Target, a DUF2383 domain-containing protein: MPSSREDVKTRIDAIEESYEFFLAYAAQGLTSDQGSKSGGQLRGFLSKTETALDGLRSAFDSLVAEESLKPSDTWSDVLEVLERDASATLATVRLVSVQEGISSQLIDNLNANIHFRALLTDLFLMDELIGA

Starting design, an 84-residue minibinder: SKELKRQRRRVKLKILMAKMDMQQAQHELKQLAEHGDPGDPDVQAEMRYLEEKLQMLEIMLKVLQQELKDVEAAEAADDAADNQ

In silico complex, binder last:
């Protein structure tokens, strides 16, 4: 059974790795993900992102409880912000995932999405605070 | 190590995001220069703000690029130590 810390770290890694791929995909100038190797990889990373985001708040709640992180109210307030950014990002990722064709331009717009950018910076902060 | 590889990826992401912010600020500055009234104090103030923002982003990018070099050097040293 992975610890809460390991679960959170794995989710952060998945989201960051996926975003790195999305940046590379956006640079390829593809009109569609269909019929290309990058397109198959893209859908895999979109699925990985969805999995990492689903239940992300709960994974952090477990970490806070398991390690008795204090002050509890301050952690809860920041995790509320994280949850809103993660939920908005998840909704956007799901909408992209259901498109019949996913162009590099569409992914460029996903990468620029304000909620996705906010989520990444939330995670940079959280990963620093929980440490190695 | 695994932690060094995670740090490398994170620094790379921060660099790419800083570059996106610079491109956006450069675009906004260009729009003001082309379409703004150069005699309007509010336009002048916004252009100065964007210029200062670009200077700060350039400094941040240099710091991040050095951090990337440092992490890559640490990874190389760690890999060499693991092979002994």
């Amino acid at each position: 059974m992975p610890s809460s810390r390991e679960d959170v770290k794995t989710r952060i890694d998945a989201i960051e790795e996926s975003y790195e791929f999305f940046l590379a995909y956006a640079a390829q100038g593809l009109t569609s993900d269909q019929g290309s190797k990058s397109g198959g990889q893209l859908r895999g990373f979109l699925s990985k992102t969805e999995t990492a985001l689903d239940g992300l708040r709960s994974a952090f709640d477990s970490l806070v409880a398991e390690e008795s992180l204090k002050p509890s109210d301050t952690w809860s307030d920041v995790l509320e912000v994280l949850e809103r950014d993660a939920s908005a990002t998840l909704a956007t990722v799901r909408l992209v995932s259901v498109q019949e064709g996913i162009s590099s331009q569409l992914i460029d717009n996903l990468n620029a999405n304000i909620h996705f950018r906010a989520l990444l910076t939330d995670l940079f902060l959280m990963d620093e605070l929980i440490g190695a | 190590s695994k932690e060094l590889k995670r740090q490398r990826r994170r620094v790379k992401l921060k660099i790419l995001m800083a570059k996106m912010d610079m491109q956006q600020a450069q675009h906004e500055l260009k729009q003001l220069a082309e379409h703004g009234d150069p005699g309007d104090p509010d336009v002048q103030a916004e252009m100065r703000y964007l210029e200062e923002k670009l200077q700060m982003l350039e400094i941040m990018l240099k710091v991040l690029q050095q951090e990337l070099k440092d992490v890559e050097a640490a990874e190389a040293a760690d890999d060499a130590a693991d092979n002994q």

The site is a helical surface of the target, and the binder lies against it with its first helix. Toward one end, the target presents the acidic residues D13, E16, E17, E20 and D127, which face binder R6, R9, R10 and K12. Alongside them are the hydrophobic target residues L23, L120 and F124, and further along are target N111 and R117, met by binder M20 and D21 respectively.

All structures and outcomes here are computed, and no experiment backs them. Each step makes substitutions in the baseline, meaning the best binder so far, and is compared with it.

## Step 1: D21E

Binder D21 forms a salt bridge with target R117, and D21E lengthens it by one methylene. Under this substitution, predicted affinity goes down.

The variant cannot be placed reliably on the target, so there are no new contacts to read. Since the charge is unchanged, the extra reach or flexibility is the likely problem. D21 stays.

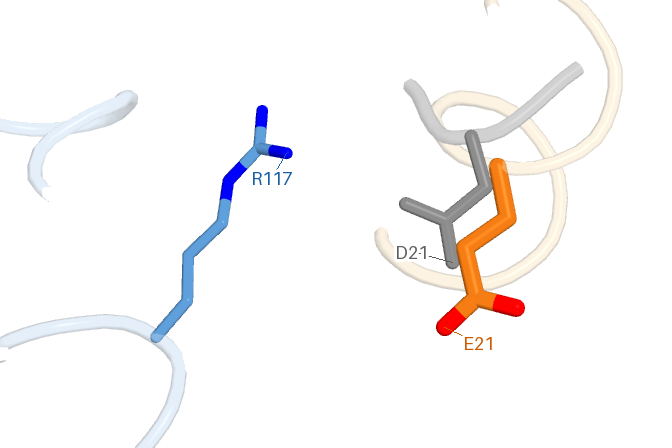
D21E beside target R117, with the old side chain in gray, the new one in orange and the target residue in blue. Only one of the repeated predictions is pictured each time, with dashes for its possible hydrogen bonds; the discussion ignores those that don't recur across predictions.

## Step 2: E3Q+R6I

Binder E3 rests on target A132, while binder R6 lies against target D13 and pairs with its charge. With E3Q+R6I, predicted binding is likely on par with the baseline.

The binder adopts a different pose, in which Q3 has no lasting contact and I6 only grazes target A132. This suggests the bridge to D13 is dispensable, although the change of pose complicates the comparison. Neither substitution is kept.

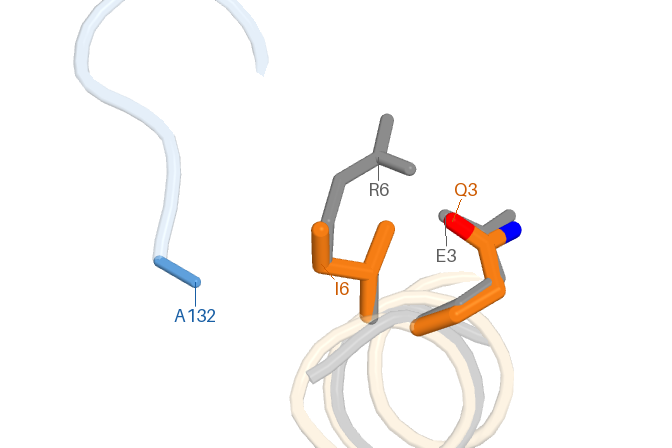
E3Q and R6I near target A132, with the old binder laid onto the new pose.

## Step 3: R6Q+R10M

Binder R6 bridges to target D13, and binder R10 bridges to target D127 while leaning on F124. Introducing R6Q+R10M sharply decreases predicted affinity.

No dependable pose emerges. Stripping positive charge from a segment that faces acids is a plausible cause. R6 was replaceable in step 2, which casts suspicion on R10M, but this pair cannot separate the two. Both arginines stay.

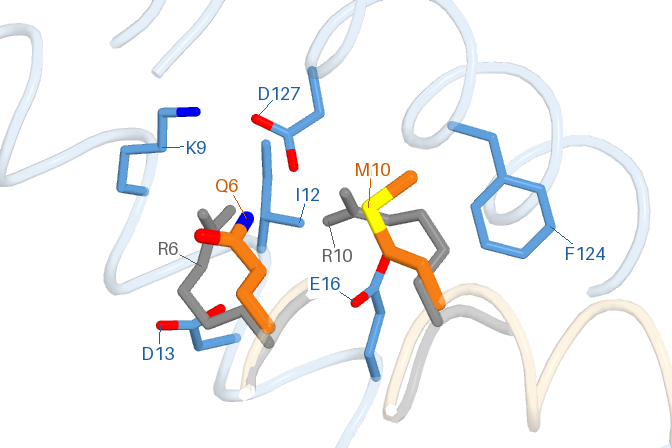
R6Q and R10M laid onto the earlier pose, with target residues including D13, E16, F124 and D127.

## Step 4: K14D

Binder K14 lies against the ring of target F124. Relative to the baseline, K14D lowers expected affinity.

The bound arrangement becomes uncertain. Aspartate lacks the long hydrocarbon stem that lysine can lay on a ring, and it brings negative charge to a largely acidic site. Either could matter, and the substitution is dropped.

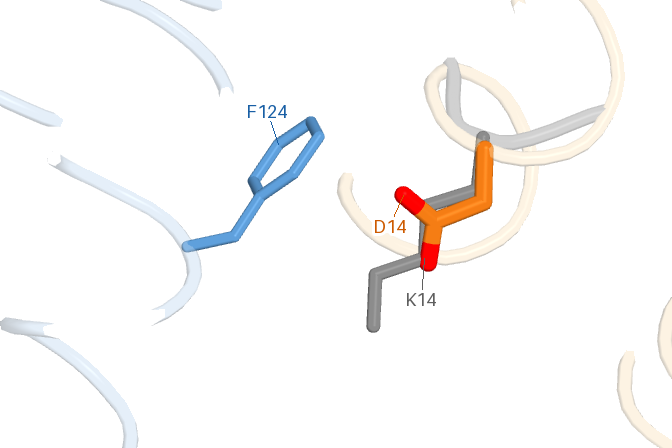
K14D laid onto the earlier pose, next to target F124.

## Step 5: L13F+K14M

Binder L13 sits against target E16 and E20, and binder K14 against target F124. Under L13F+K14M, modelled affinity falls steeply.

There is no trustworthy pose to inspect. Phenylalanine may be too bulky for the middle of the interface, the lysine charge may be missed, or both. The baseline is unchanged.

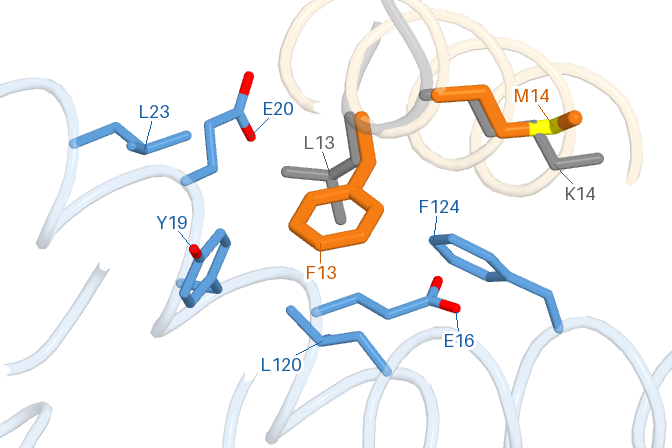
L13F and K14M laid onto the earlier pose, among target E16, Y19, E20, L23, L120 and F124.

## Step 6: L16A

Binder L16 touches target L23, and L16A trims it to a methyl group. The prediction is that this binder is likely tighter than the baseline.

A16 still reaches target L23, and binder R9 gains a salt bridge with target E20. The smaller side chain may let the helix settle into a position better suited to that charge pair. L16A is carried forward.

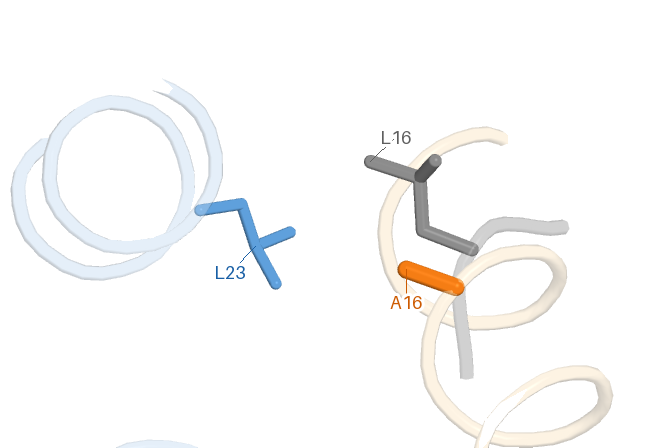
L16A beside target L23.

## Step 7: R6Y+K12A

Binder R6 and K12 form salt bridges with target D13 and E20, respectively. Introducing R6Y+K12A decreases computed affinity.

Y6 rests on target D13, and A12 makes no consistent contact. Binder R8 picks up a bridge to target E20, while binder M20 loses touch with target N111. The replacement bridge apparently does not cover the losses, though neither substitution can be blamed alone. Both are dropped.

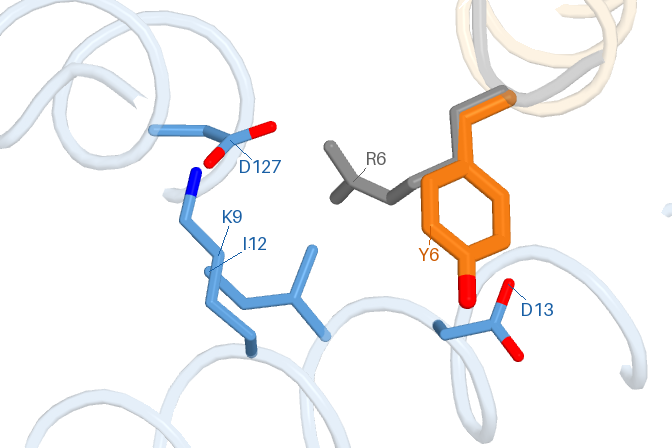
R6Y with target K9, I12, D13 and D127.

## Step 8: R10I+D21L

In the current baseline, binder R10 bridges to target E16 and D127 and lies on F124, while binder D21 pairs with target R117. Against that baseline, R10I+D21L greatly lowers predicted affinity.

The variant has no well-defined placement. Hydrophobic side chains cannot replace the charge pairs, and they may leave charged target groups shielded from water without a partner. R10 and D21 stay.

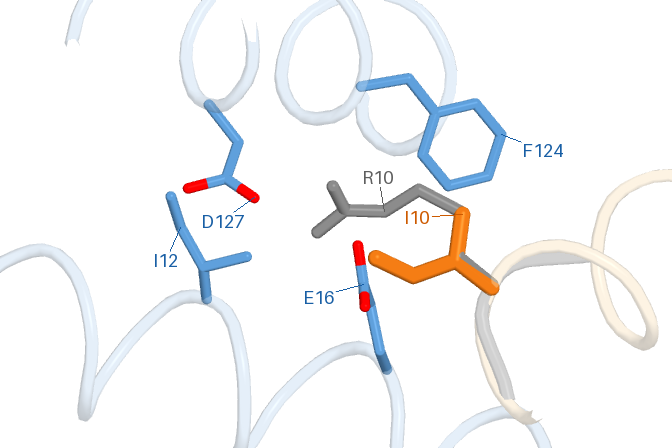
R10I laid onto the earlier pose, near target I12, E16, F124 and D127.

## Step 9: K14I

K14I puts a branched hydrophobic residue where the binder's lysine meets target F124. Under this substitution, expected affinity goes down.

I14 still touches F124, and binder M20 adds a contact with target A112, so the contacts do not explain the drop. Every replacement tried at position 14 removes a positive charge, which hints that lysine helps by complementing the acidic surface. K14 is retained.

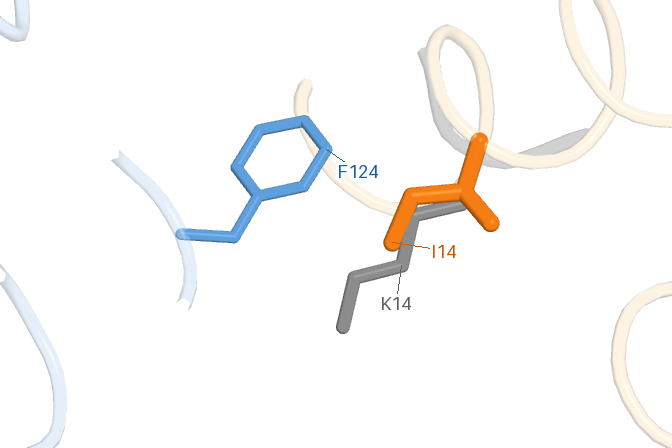
K14I beside target F124.

## Step 10: L13M

Binder L13 now nestles among target E16, Y19 and E20. With L13M, the modelled binder is likely looser than the baseline.

M13 keeps target E16 and Y19 and reaches L120 and F124, but leaves E20. Binder K12 also loses its bridge to E20, while binder M20 gains target A112. The added hydrophobic contact may not repay the lost bridge and the cost of ordering a more flexible side chain. L13 stays.

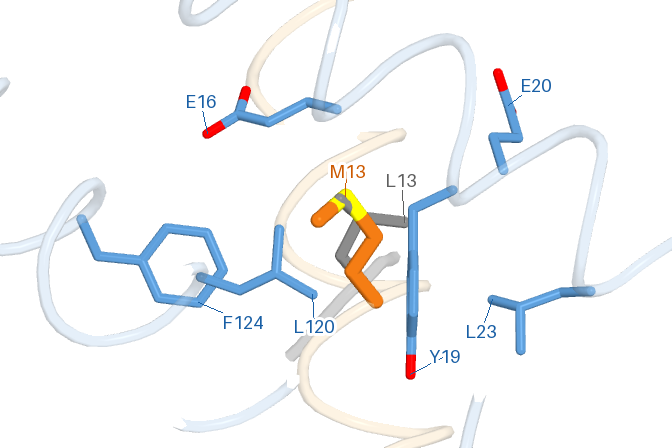
L13M among target E16, Y19, E20, L23, L120 and F124.

## Step 11: M20F+Q24D

Binder M20 lies against target N111 and R117, and binder Q24 has no stable partner on the target. Introducing M20F+Q24D increases predicted affinity.

F20 covers target N111, A112 and R117, and D24 joins D21 in bridging to R117. Elsewhere, binder L13 gains target F124 and binder M17 gains target Y19. An aromatic ring offers arginine a broad surface and a carboxylate complements its charge, so both substitutions could contribute. They enter the baseline together.

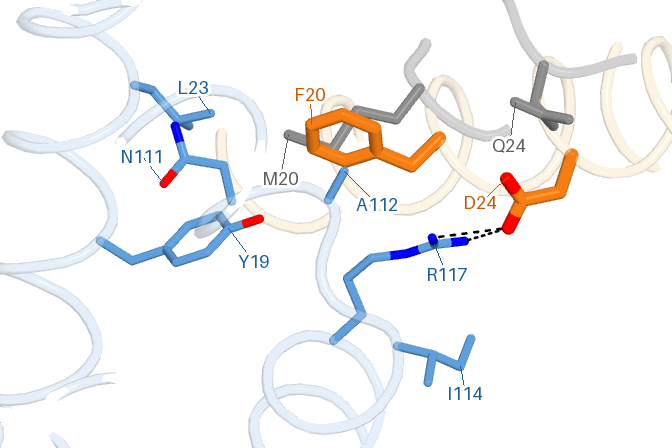
M20F and Q24D with target residues including Y19, N111, A112 and R117.

## Step 12: Q84N

Binder Q84 is in the loop at the C-terminus and has no persistent target contact. Q84N keeps computed affinity about at baseline.

N84 does not engage the target either, as one would expect of a conservative change away from the interface. It is not carried forward.

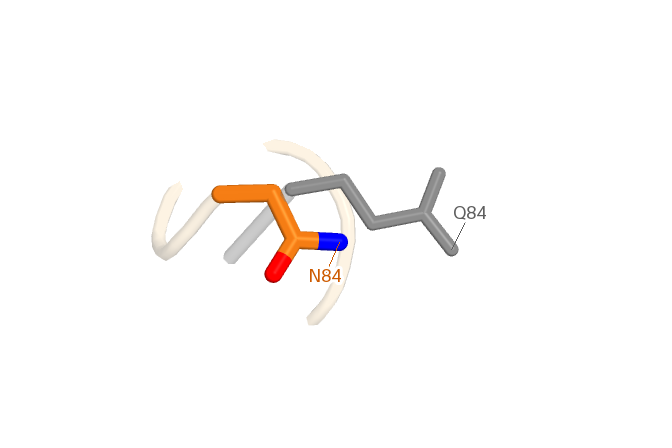
Q84N, with no target residue close enough to be drawn.

## Step 13: R9K+D24S

Binder R9 stretches along target E16, E17 and E20, forming a salt bridge with E20, and binder D24 pairs with target R117. Under R9K+D24S, predicted affinity drops a long way.

Neither new residue holds a target contact. The binder also loses the K12 bridge to target E20, the L13 contact with Y19 and the A16 contact with L23, although its M17 gains target F124 and its F20 gains L23. Lysine keeps the charge but lacks arginine's broad guanidinium group, and serine cannot form a salt bridge. Either change could drive the loss, and both are discarded.

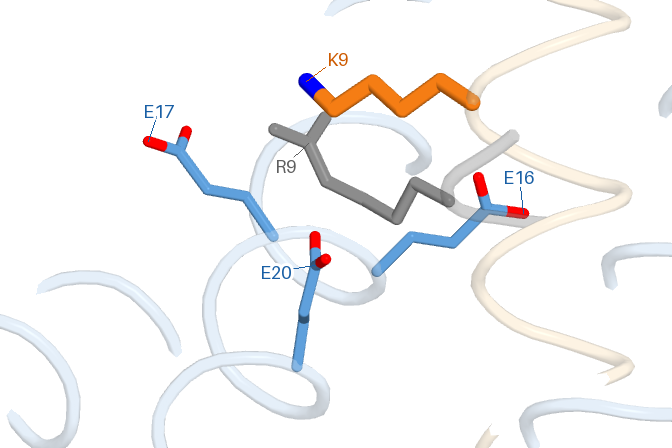
Binder substitution R9K facing target E16, E17 and E20.

## Step 14: L13I+E46R

Binder L13 touches target E16, Y19, E20 and F124, whereas E46, on the binder's second helix, has no regular contact. With L13I+E46R, predicted binding is likely level with the baseline.

I13 keeps target E16, Y19 and F124, binder M17 trades Y19 for F124, and R46 stays unengaged. Position 13 seems to accept a branched side chain of leucine's size more readily than methionine, assuming E46R is not masking a cost. The baseline stands.

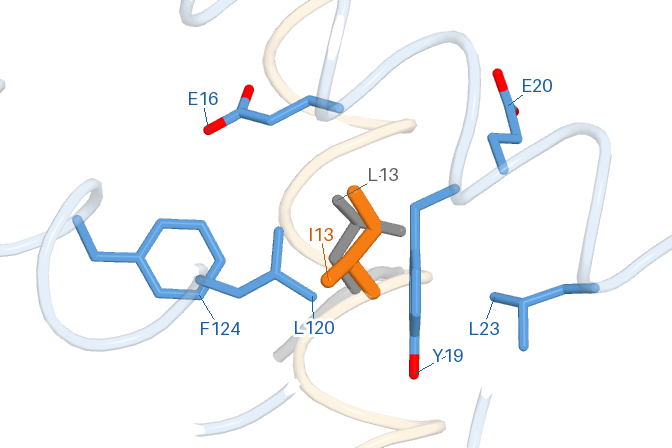
L13I among target E16, Y19, E20, L23, L120 and F124.

## Step 15: K53E

K53, also on the binder's second helix, makes no sustained contact with the target. Introducing K53E leaves modelled affinity essentially unchanged.

E53 finds no target partner, so the charge reversal is probably too far from the site to matter. It is not kept.

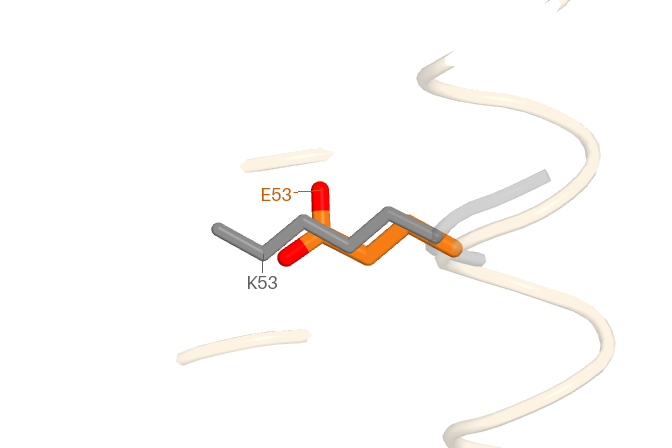
K53E, with no target residue near enough to show.

## Step 16: P41V

Binder P41 sits in the second helix, off the interface. Compared with the baseline, P41V keeps expected affinity about the same.

V41 is also out of contact. Replacing proline frees the backbone locally, but that apparently has little effect on the binding helix. P41 stays.

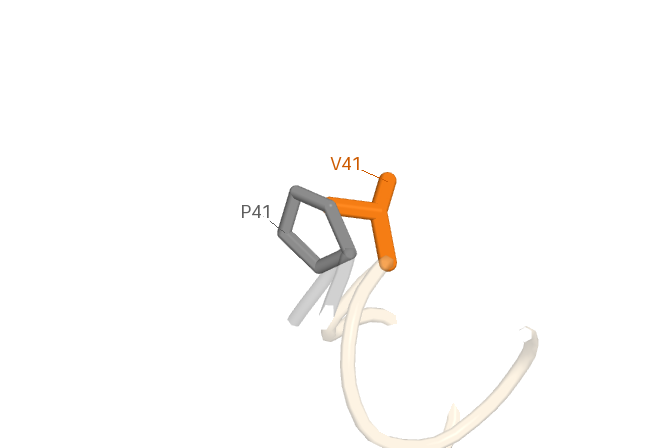
P41V, with no target residue within drawing range.

## Step 17: D24L

Binder D24 forms a salt bridge with target R117, and D24L swaps in a hydrophobic side chain of similar shape. Under this substitution, predicted affinity falls sharply.

L24 makes no lasting contact. Binder L13 loses target F124, and binder M17 shifts from target Y19 to F124. This single substitution shows that position 24 matters even with F20 present, most likely through the charge pair, which also fits step 13. D24 is retained.

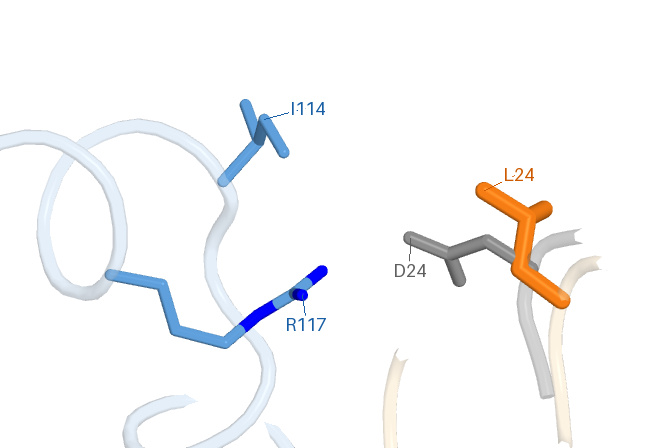
D24L near target I114 and R117.

## The resulting design

The best design overall is the one from step 11, carrying L16A+M20F+Q24D: SKELKRQRRRVKLKIAMAKFDMQDAQHELKQLAEHGDPGDPDVQAEMRYLEEKLQMLEIMLKVLQQELKDVEAAEAADDAADNQ

Its predicted binding is far better than that of the starting design, and its interface is modelled with confidence.

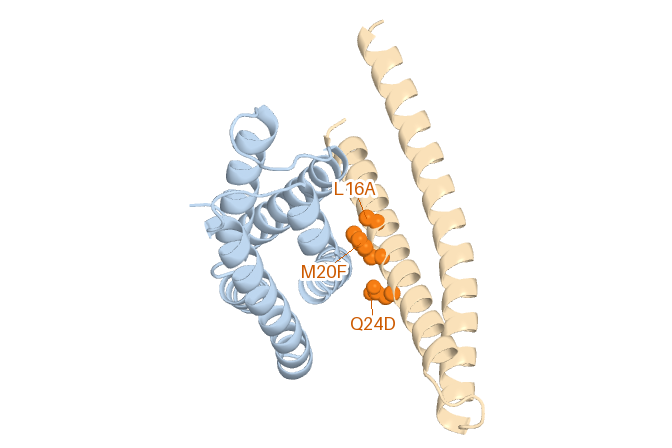
The whole final complex, with the target in pale blue, the binder in pale orange and the side chains that differ from the start as orange spheres.

## What this target wants

The predictions favor a binding helix that is basic at one end of its contact face, largely hydrophobic in the middle and acidic at the other end. At the basic end, keep binder R9 and K12 for target E20, and binder R10 for target E16 and D127. Binder R6, opposite target D13, looks more negotiable. The evidence for these positions comes from paired substitutions, so their individual weights are uncertain.

In the middle, fit appears to count for more than added hydrophobicity. The favored binder residues are leucine or perhaps isoleucine at 13, lysine at 14 against target F124, and a small alanine at 16 against target L23. Binder M17 touches target Y19, R117 and L120, but was never varied.

At the acidic end, the predictions favor surrounding target R117 with phenylalanine at binder position 20 and aspartates at 21 and 24. They argue against replacing the charge pairs at binder positions 10, 21 and 24 with hydrophobic residues, lengthening D21, or putting a longer or bulkier side chain at 13. The substitutions tried in the second helix and at the C-terminus make little predicted difference.